Scientist: The binder covers a surface of helices and loops on a putative cysteine synthase from Sinorhizobium fredii.

The target is: MLHTTVTQLIGQTPVMSIDVPGRNATLVLKIEKNNPGGSMKDRMARSMVIAALQDGRLPPGGTIVESSSGNTGTGLALAALEFGLRFIAVVDHHAAPDKIRMMRALGAEIRYVEGDFREDEVAVVERQRLAAQLGAQLPGALFMNQSDNPANPEGYTGLVDELVAQLPDGIDAFVGCVGTGGSMTGISQRLKRNNPAVRTIAVEPAGSIVFGKPGHPYYQSGTGTPAGDEVGKVLDYGCIDEGVQVTDTQAFETARYIARRKGLLVGGSTGGAIYKALEFIGAGKLTGTVVTTVADGGEKYLGTIFDEEWMAKRRLLDPAIAAQLDGWLFGKARAA

The starting minibinder, of 116 residues, is: SPEELFKQAYEYLLMGRFEEALKILEEVVKINPDHPRALYNIAAVHFWQGNTEKSIETFERAIEVDPSNVLYWAWLAFLLYRTGRPEEARKVLEEGLQRFPESERLKELLERLKKE

In silico complex, binder last:
Amino acid sequence: MLHTTVTQLIGQTPVMSIDVPGRNATLVLKIEKNNPGGSMKDRMARSMVIAALQDGRLPPGGTIVESSSGNTGTGLALAALEFGLRFIAVVDHHAAPDKIRMMRALGAEIRYVEGDFREDEVAVVERQRLAAQLGAQLPGALFMNQSDNPANPEGYTGLVDELVAQLPDGIDAFVGCVGTGGSMTGISQRLKRNNPAVRTIAVEPAGSIVFGKPGHPYYQSGTGTPAGDEVGKVLDYGCIDEGVQVTDTQAFETARYIARRKGLLVGGSTGGAIYKALEFIGAGKLTGTVVTTVADGGEKYLGTIFDEEWMAKRRLLDPAIAAQLDGWLFGKARAA
Amino acid sequence: SPEELFKQAYEYLLMGRFEEALKILEEVVKINPDHPRALYNIAAVHFWQGNTEKSIETFERAIEVDPSNVLYWAWLAFLLYRTGRPEEARKVLEEGLQRFPESERLKELLERLKKE
């Protein structure tokens, strides 16, 4: 297909398999880092903008506003360019400079929250407040509000339709990261509509509060709900069979492992999802076709996850993780 | 039914499957040639695919069918302006403002044209 716009390049992402024959399972990776904005968030950004334009909340030539310095911000910047909109990204001074530069290169206006923000909890609340304020006060503006926007999870139904076509023998489980809950909800609801027996497992960082565990700081970006923030209203707990936590060490060492063993640079949240999928496979809790997403690429984390000094300084290195992954992938029960 | 088809097309729109959405929306228009929501979405999809002349023609048709929807006027004016036809955009906005004299959207677009 010859496409004429960048948003037409969103989706139709490939799958890659990792066989685990000693465990009667195949781990399938949906390569969402191949989206033009570099992440699966492109799908929900397009969906949210289309919905707002179609129902008249957002006028032609209007302004979209969102609190994001990450993948959602990049996806909205792309959608804004394509649909002829302005985009204001509300950020704080903790935002990574390269992520800000990427959004500016795509035409986003950057708005910094004011004040002395010593804790992430305070900055998150103020970013959300400013984004809502701008959406309400600026003529022709709309706060996208990804955590409470039904077009967020609706943006992922196409991902599932692609998976069903790519995997005609069926899908036995989905292991996904949970941040706002949009992708976890949208993917899980659609999978269960097709097959109510599919297992859906949500992975959050240790220290995230999505499944009621005590909050504490964590390094995984783009996933989880930190203490002091609210769980996304779009999250449907009813479509999730199990919620589990993954440590930063487990997630990041798995990302490093996959890079070295498969040549695939994945982000930290993907490392977490892969770790948990393999743990469940290794324990015999999951068999058959187990799907997870490569939500974004490791190229964004070269100065962190893939920097030995950065990892060592934060006490995140653990060579036992690679051995554990080897045991799950290549170990074989003698009676099997 | 045209409404069931329209709902199916809308799902494809949210997925970004514009070619599939267009096929279904065109079936809706075959059943009801004056279906304004189908015409609106056909026009929007043509714009998003870079088919500017088809988009403009289809918005003009949507206005003929339902001149009471200010959003169609705003879209047509925006498209004409964005594609280098500011005099035509101004005419659309002036005609739209005769129908919708209190429309802040049309007033805002007209002000932008006067400054440029």

What does that surface offer?

Colleague: A target helix presents I50, L53 and Q54, mainly to binder helices 1 and 3. Binder helix 5 covers the target's P60, G61 and G84, while the target's charged E154, D161 and R190 lie near helix 1. All structures and binding outcomes here are computational estimates, and none has been measured. Each step is compared with the reference, the best design so far.

Scientist: Take binder mutations K7R and E11K, in helix 1. K7 has no steady partner, and E11 forms a salt bridge with target R190. Do they improve binding, or are they a liability?

Colleague: They are predicted to be a slight liability, so the reference stays. Neither new residue holds a contact, and losing the salt bridge may explain the cost.

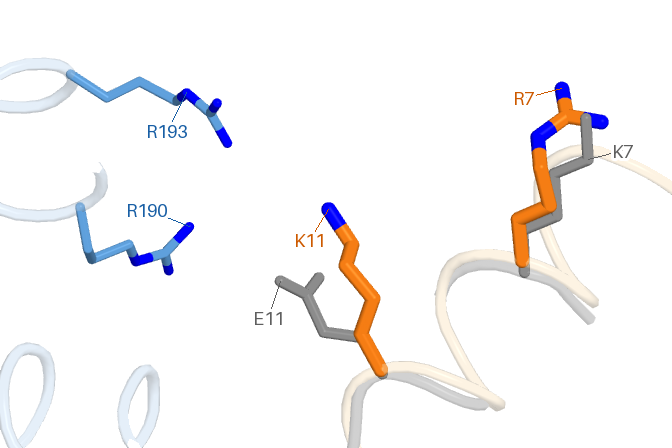
E11K and K7R with target R190 and R193, showing old side chains in gray, new ones in orange and target residues in blue. In every panel, a dashed line is a polar contact in that particular model; the text follows the consensus of the predictions, so the two can differ.

Scientist: Next come M15Y, G16Q and W75I. M15, in helix 1, makes a backbone hydrogen bond to target R46 and rests against T157 and G158. Loop residue G16 grazes R46, and W75, in helix 5, covers target L53 and P60. Does this set favour or disfavour binding?

Colleague: It strongly disfavours predicted binding and is dropped. The binder can no longer be placed reliably. Larger residues at 15 and 16 may crowd the target, or isoleucine may cover too little, but the effects can't be separated.

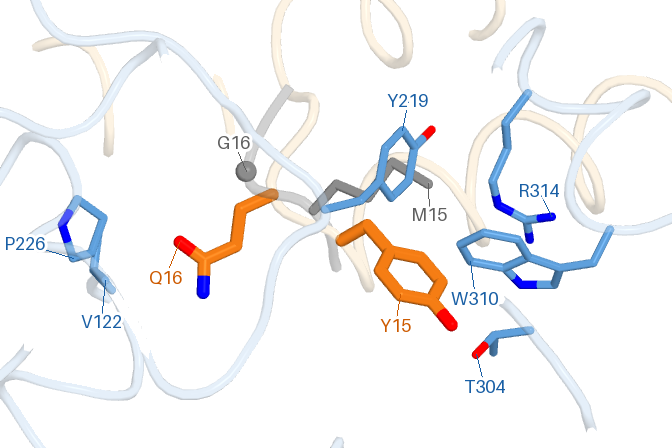
M15Y and G16Q, with the old binder laid onto the new pose, and target V122, Y219, P226, T304, W310 and R314.

Scientist: What do K7E, E11K, I24R, I31E and A44L do to affinity? E11 pairs with target R190, and A44, in helix 3, just reaches target Q54. K7 has no stable contact, nor do I24 and I31 in helix 2.

Colleague: They raise predicted affinity greatly, and all five enter the reference. Only L44 meets the target, lightly, at L53 and Q54. Leucine may fill a gap, and charges may suit helix 2 better than isoleucines, but the contacts don't explain so large a gain. The R190 salt bridge appears dispensable here.

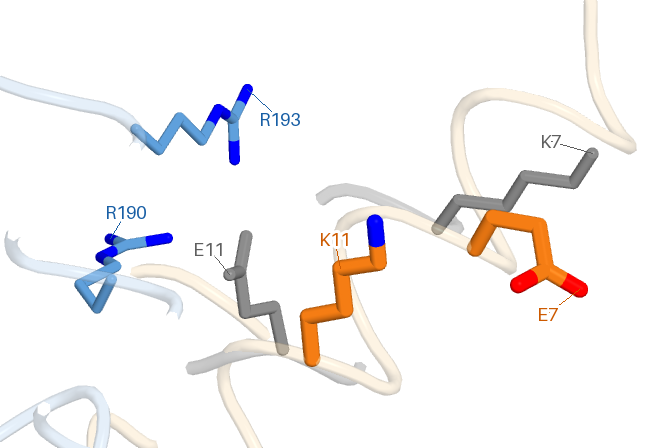
E11K and K7E with target R190 and R193.

Scientist: Can you tell me whether E7R with M15L improves or worsens binding? E7 has no steady partner, while M15 meets target R46, T157 and G158.

Colleague: Neither; the prediction looks neutral, and the reference stands. L15 keeps the bond to R46 and lies against target G155 and G158. A backbone bond needs no particular side chain, so a similarly sized hydrophobic residue probably serves.

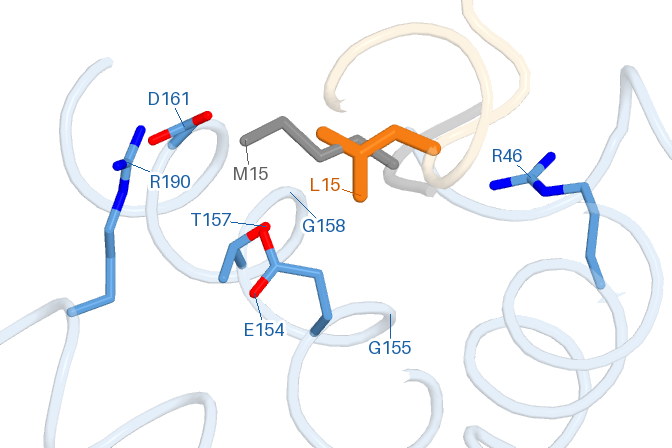
M15L with target R46, G155, T157 and G158.

Scientist: Does E7R with R82Y reduce binding? E7 holds no contact, and R82, in helix 5, brushes target E82 and G84.

Colleague: No, predicted binding holds, and the reference is unchanged. Y82 brushes only G84, and binder Y40 stops packing against target Q54. Position 82 seems too peripheral for this swap to matter.

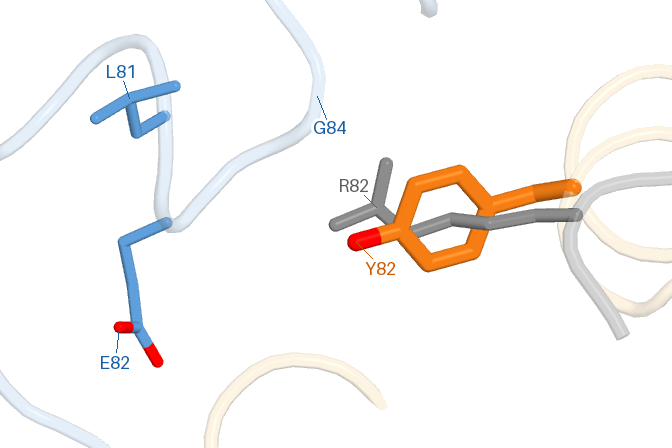
R82Y with target L81, E82 and G84.

Scientist: L14, in helix 1, nestles among target S47, I50, A51 and E154. L71, in helix 5, skims target G56, P59 and P60. Are L14S and L71F an improvement or a liability?

Colleague: A large predicted liability, so neither is kept. S14 only grazes target R46, S47 and E154. F71 presses against G56 and P60, while binder A74 leaves P60. Binder F18 reaches target Q8, and binder K11 pairs with D161 but nears the like-charged R190. Small, polar serine probably leaves a hydrophobic patch uncovered, though F71 may contribute.

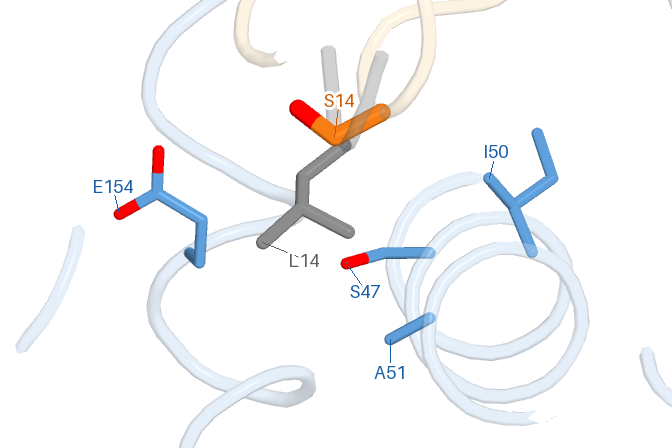
L14S with target S47, I50, A51 and E154.

Scientist: Comment on whether E7R with L71V favours binding. E7 lacks a partner, and L71 lightly touches the target loop around P59.

Colleague: The pair slightly disfavours modelled binding and is set aside. Neither new residue keeps a contact; valine may be too short to reach the loop.

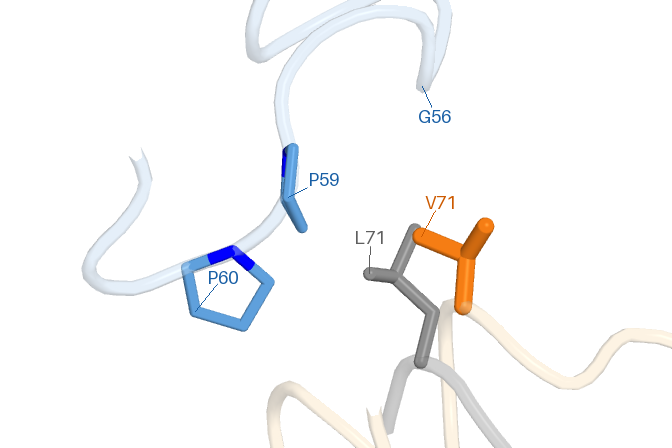
L71V with target G56, P59 and P60.

Scientist: What do E7R and L14I do to affinity? Of the old residues, only L14 engages the target, at S47, I50, A51 and E154.

Colleague: They raise computed affinity slightly, and both join the reference. R7 has no steady contact, and I14 packs against just S47 and E154, so the contacts don't account for the gain.

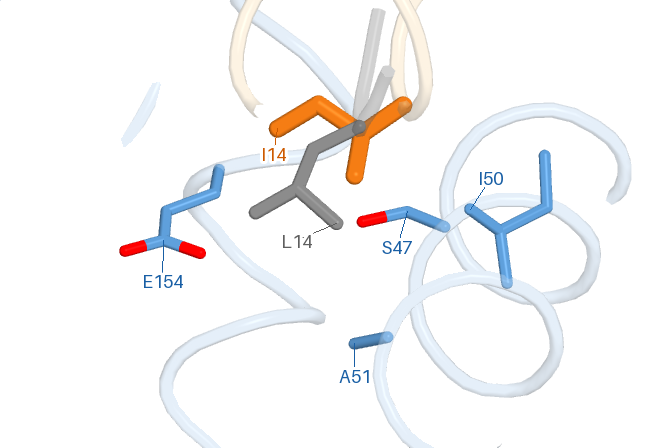
L14I with target S47, I50, A51 and E154.

Scientist: I14 now meets target S47 and E154, and F47, in helix 3, leans on target F83. Do I14L and F47Y improve or worsen binding?

Colleague: They are expected to worsen it slightly, so the reference remains. L14 adds target I50, A51 and A151, and binder K11 pairs with E154. However, Y47 loses F83, and binder Q49 loses its backbone hydrogen bond to target T4. Those losses may matter, but so might simply undoing the isoleucine.

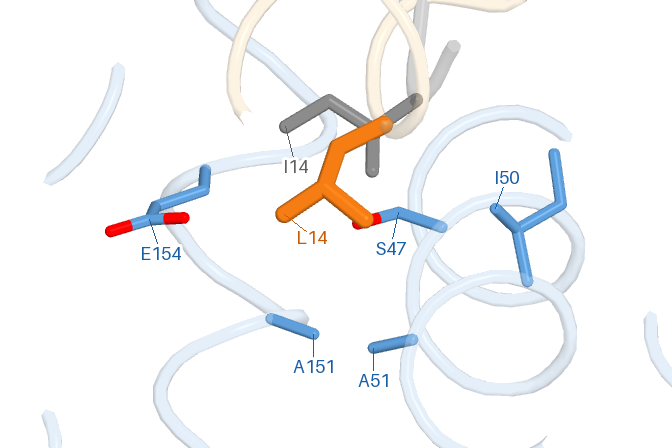
I14L with target S47, I50, A51, A151 and E154.

Scientist: Does I14L with F78Y reduce binding? I14 has the same partners, and F78, in helix 5, lies across target P60, G61 and G84.

Colleague: Yes, predicted binding falls, and both are discarded. L14 regains I50 and A51. Y78 keeps P60 and G61 and hydrogen-bonds to the G84 backbone, while the Q49 bond to target T4 disappears. The new bond may not repay the cost of stripping water from the hydroxyl.

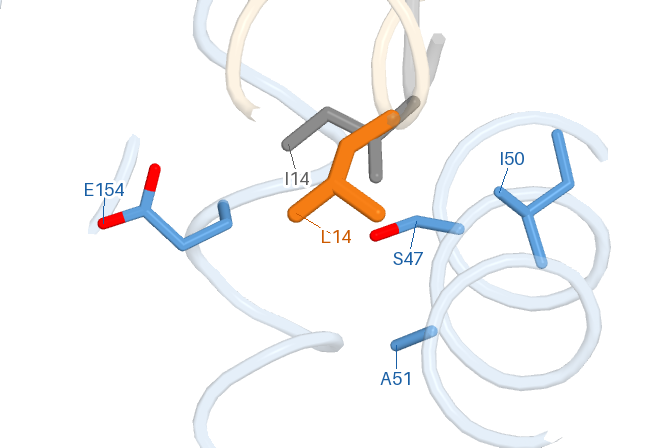
I14L with target S47, I50, A51 and E154.

Scientist: Is I14L with W75Y an improvement or a liability? I14 touches target S47 and E154, and W75 spans target L53 and P60.

Colleague: A predicted liability, so the reference holds. L14 again adds I50 and A51, Y75 retains only P60, and the bond to target T4 is lost. Tryptophan's broader ring may be needed to span helix and loop. That fits the earlier step with isoleucine there, although neither mutation appears alone.

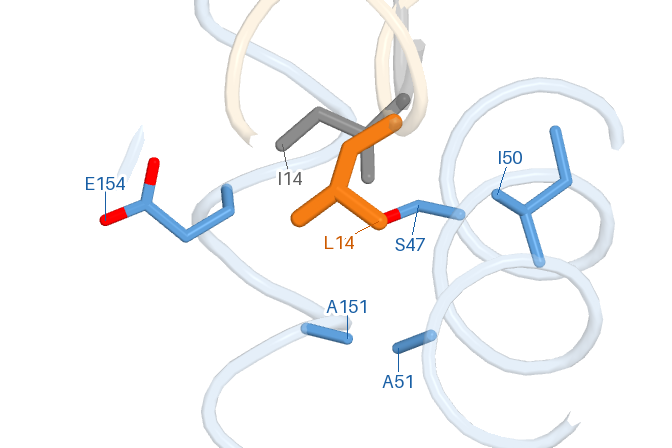
I14L with target S47, I50, A51, A151 and E154.

Scientist: Consider L13M, I14L, H46Y, A74L and F78W. In helix 1, L13 grazes target I50 and Q54, and I14 meets S47 and E154. H46, in helix 3, has no steady partner. In helix 5, A74 touches target P60, and F78 covers P60, G61 and G84. Do they favour or disfavour binding?

Colleague: They favour predicted binding, and all five are carried forward. L14 adds I50 and A51, while the other mutated positions keep their contacts as they were. Elsewhere in the binder, L44 settles against Q54, Y40 and R105 gain hydrogen bonds to the backbones of target Q54 and G56 respectively, and W48 loses target L53. The fit may be snugger overall, but no single mutation earns the credit.

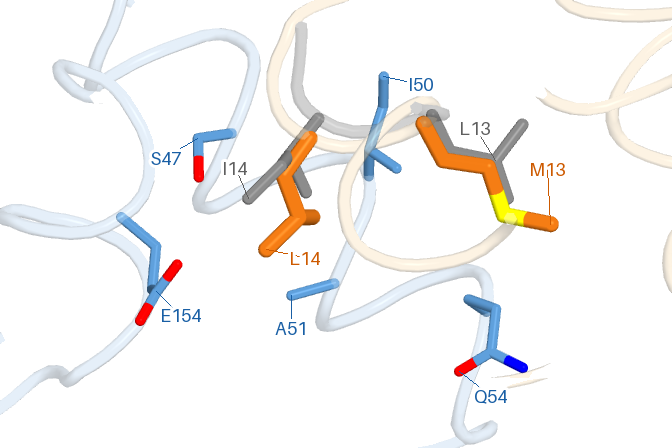
I14L and L13M with target S47, I50, A51, Q54 and E154.

Scientist: In helix 3, W48 contacts target I50, Q54 and F83, and Q49 makes its backbone bond to T4. What do W48Y and Q49N do to affinity?

Colleague: They leave predicted affinity about the same and aren't adopted. Y48 keeps those partners, adds target L53 and hydrogen-bonds to Q54, while N49 bonds to target Q8 instead. Binder M13 gains packing against Q54. Losses may offset this: binder L14 leaves E154, R17 loses its salt bridge to D161, Y40 loses its bond to L53, and K11 approaches the positive R190.

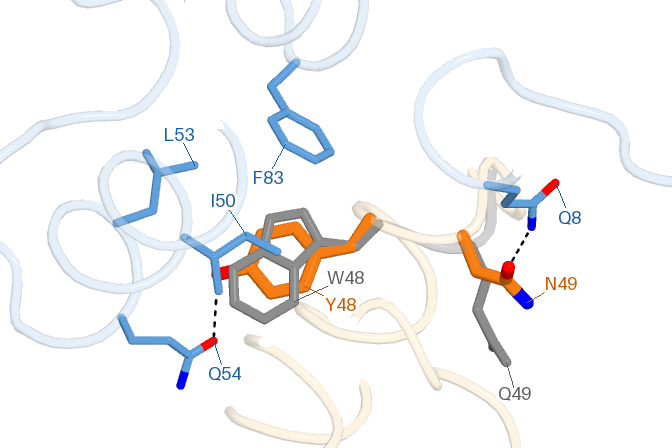
W48Y and Q49N with target Q8, I50, L53, Q54 and F83.

Scientist: Does W78F alone improve or worsen binding? W78 covers target P60, G61 and G84.

Colleague: Neither; it is modelled as neutral, so W78 stays. F78 covers the same residues. Binder K11 and R112 pick up target E154 and G61 respectively, while M15 loses T157. Either ring seems sufficient, which suggests that F78W contributes little to the earlier gain.

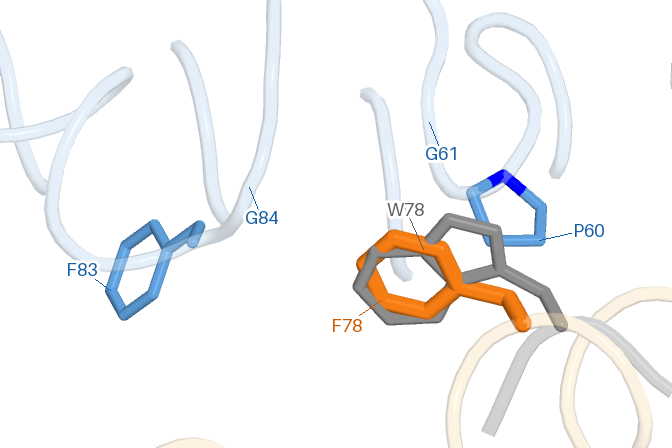
W78F with target P60, G61, F83 and G84.

Scientist: Which design is best overall?

Colleague: The current reference, predicted to bind far better than the start, with a confidently modelled interface. It carries K7R, E11K, L13M, I24R, I31E, A44L, H46Y, A74L and F78W.

Its sequence is: SPEELFRQAYKYMLMGRFEEALKRLEEVVKENPDHPRALYNIALVYFWQGNTEKSIETFERAIEVDPSNVLYWLWLAWLLYRTGRPEEARKVLEEGLQRFPESERLKELLERLKKE

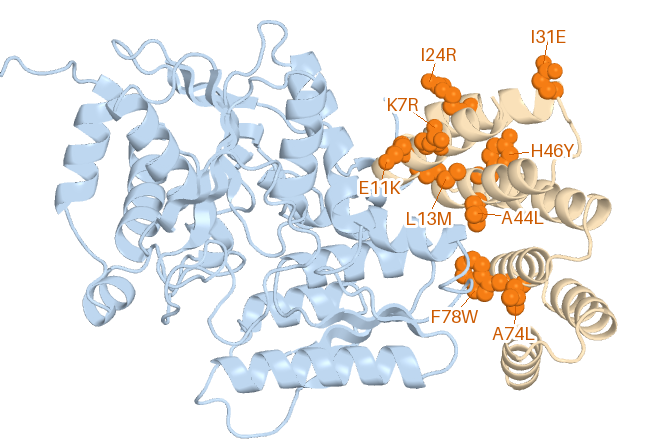
The whole final complex, with the target pale blue, the binder pale orange and side chains that differ from the start as orange spheres.

Scientist: What does this target want from a binder?

Colleague: The predictions favour hydrophobic coverage supported by hydrogen bonds. Binder position 14 suits leucine or isoleucine, and 15 methionine or leucine. Around target Q54, the best design packs Y10, L44 and an aromatic residue at 48, with hydrogen bonds from Y40 and N41, while F47 meets target F83. Over the target's P60 loop, the favoured combination is leucine at 71 and 74, tryptophan at 75, and phenylalanine or tryptophan at 78. A salt bridge to target R190 looks optional.

The predictions argue against serine at 14, smaller residues at 75, tyrosine at 78 and added bulk at 15 and 16, and more weakly against valine at 71 and tyrosine at 47. Each of those warnings is inferred from mutations made in combination.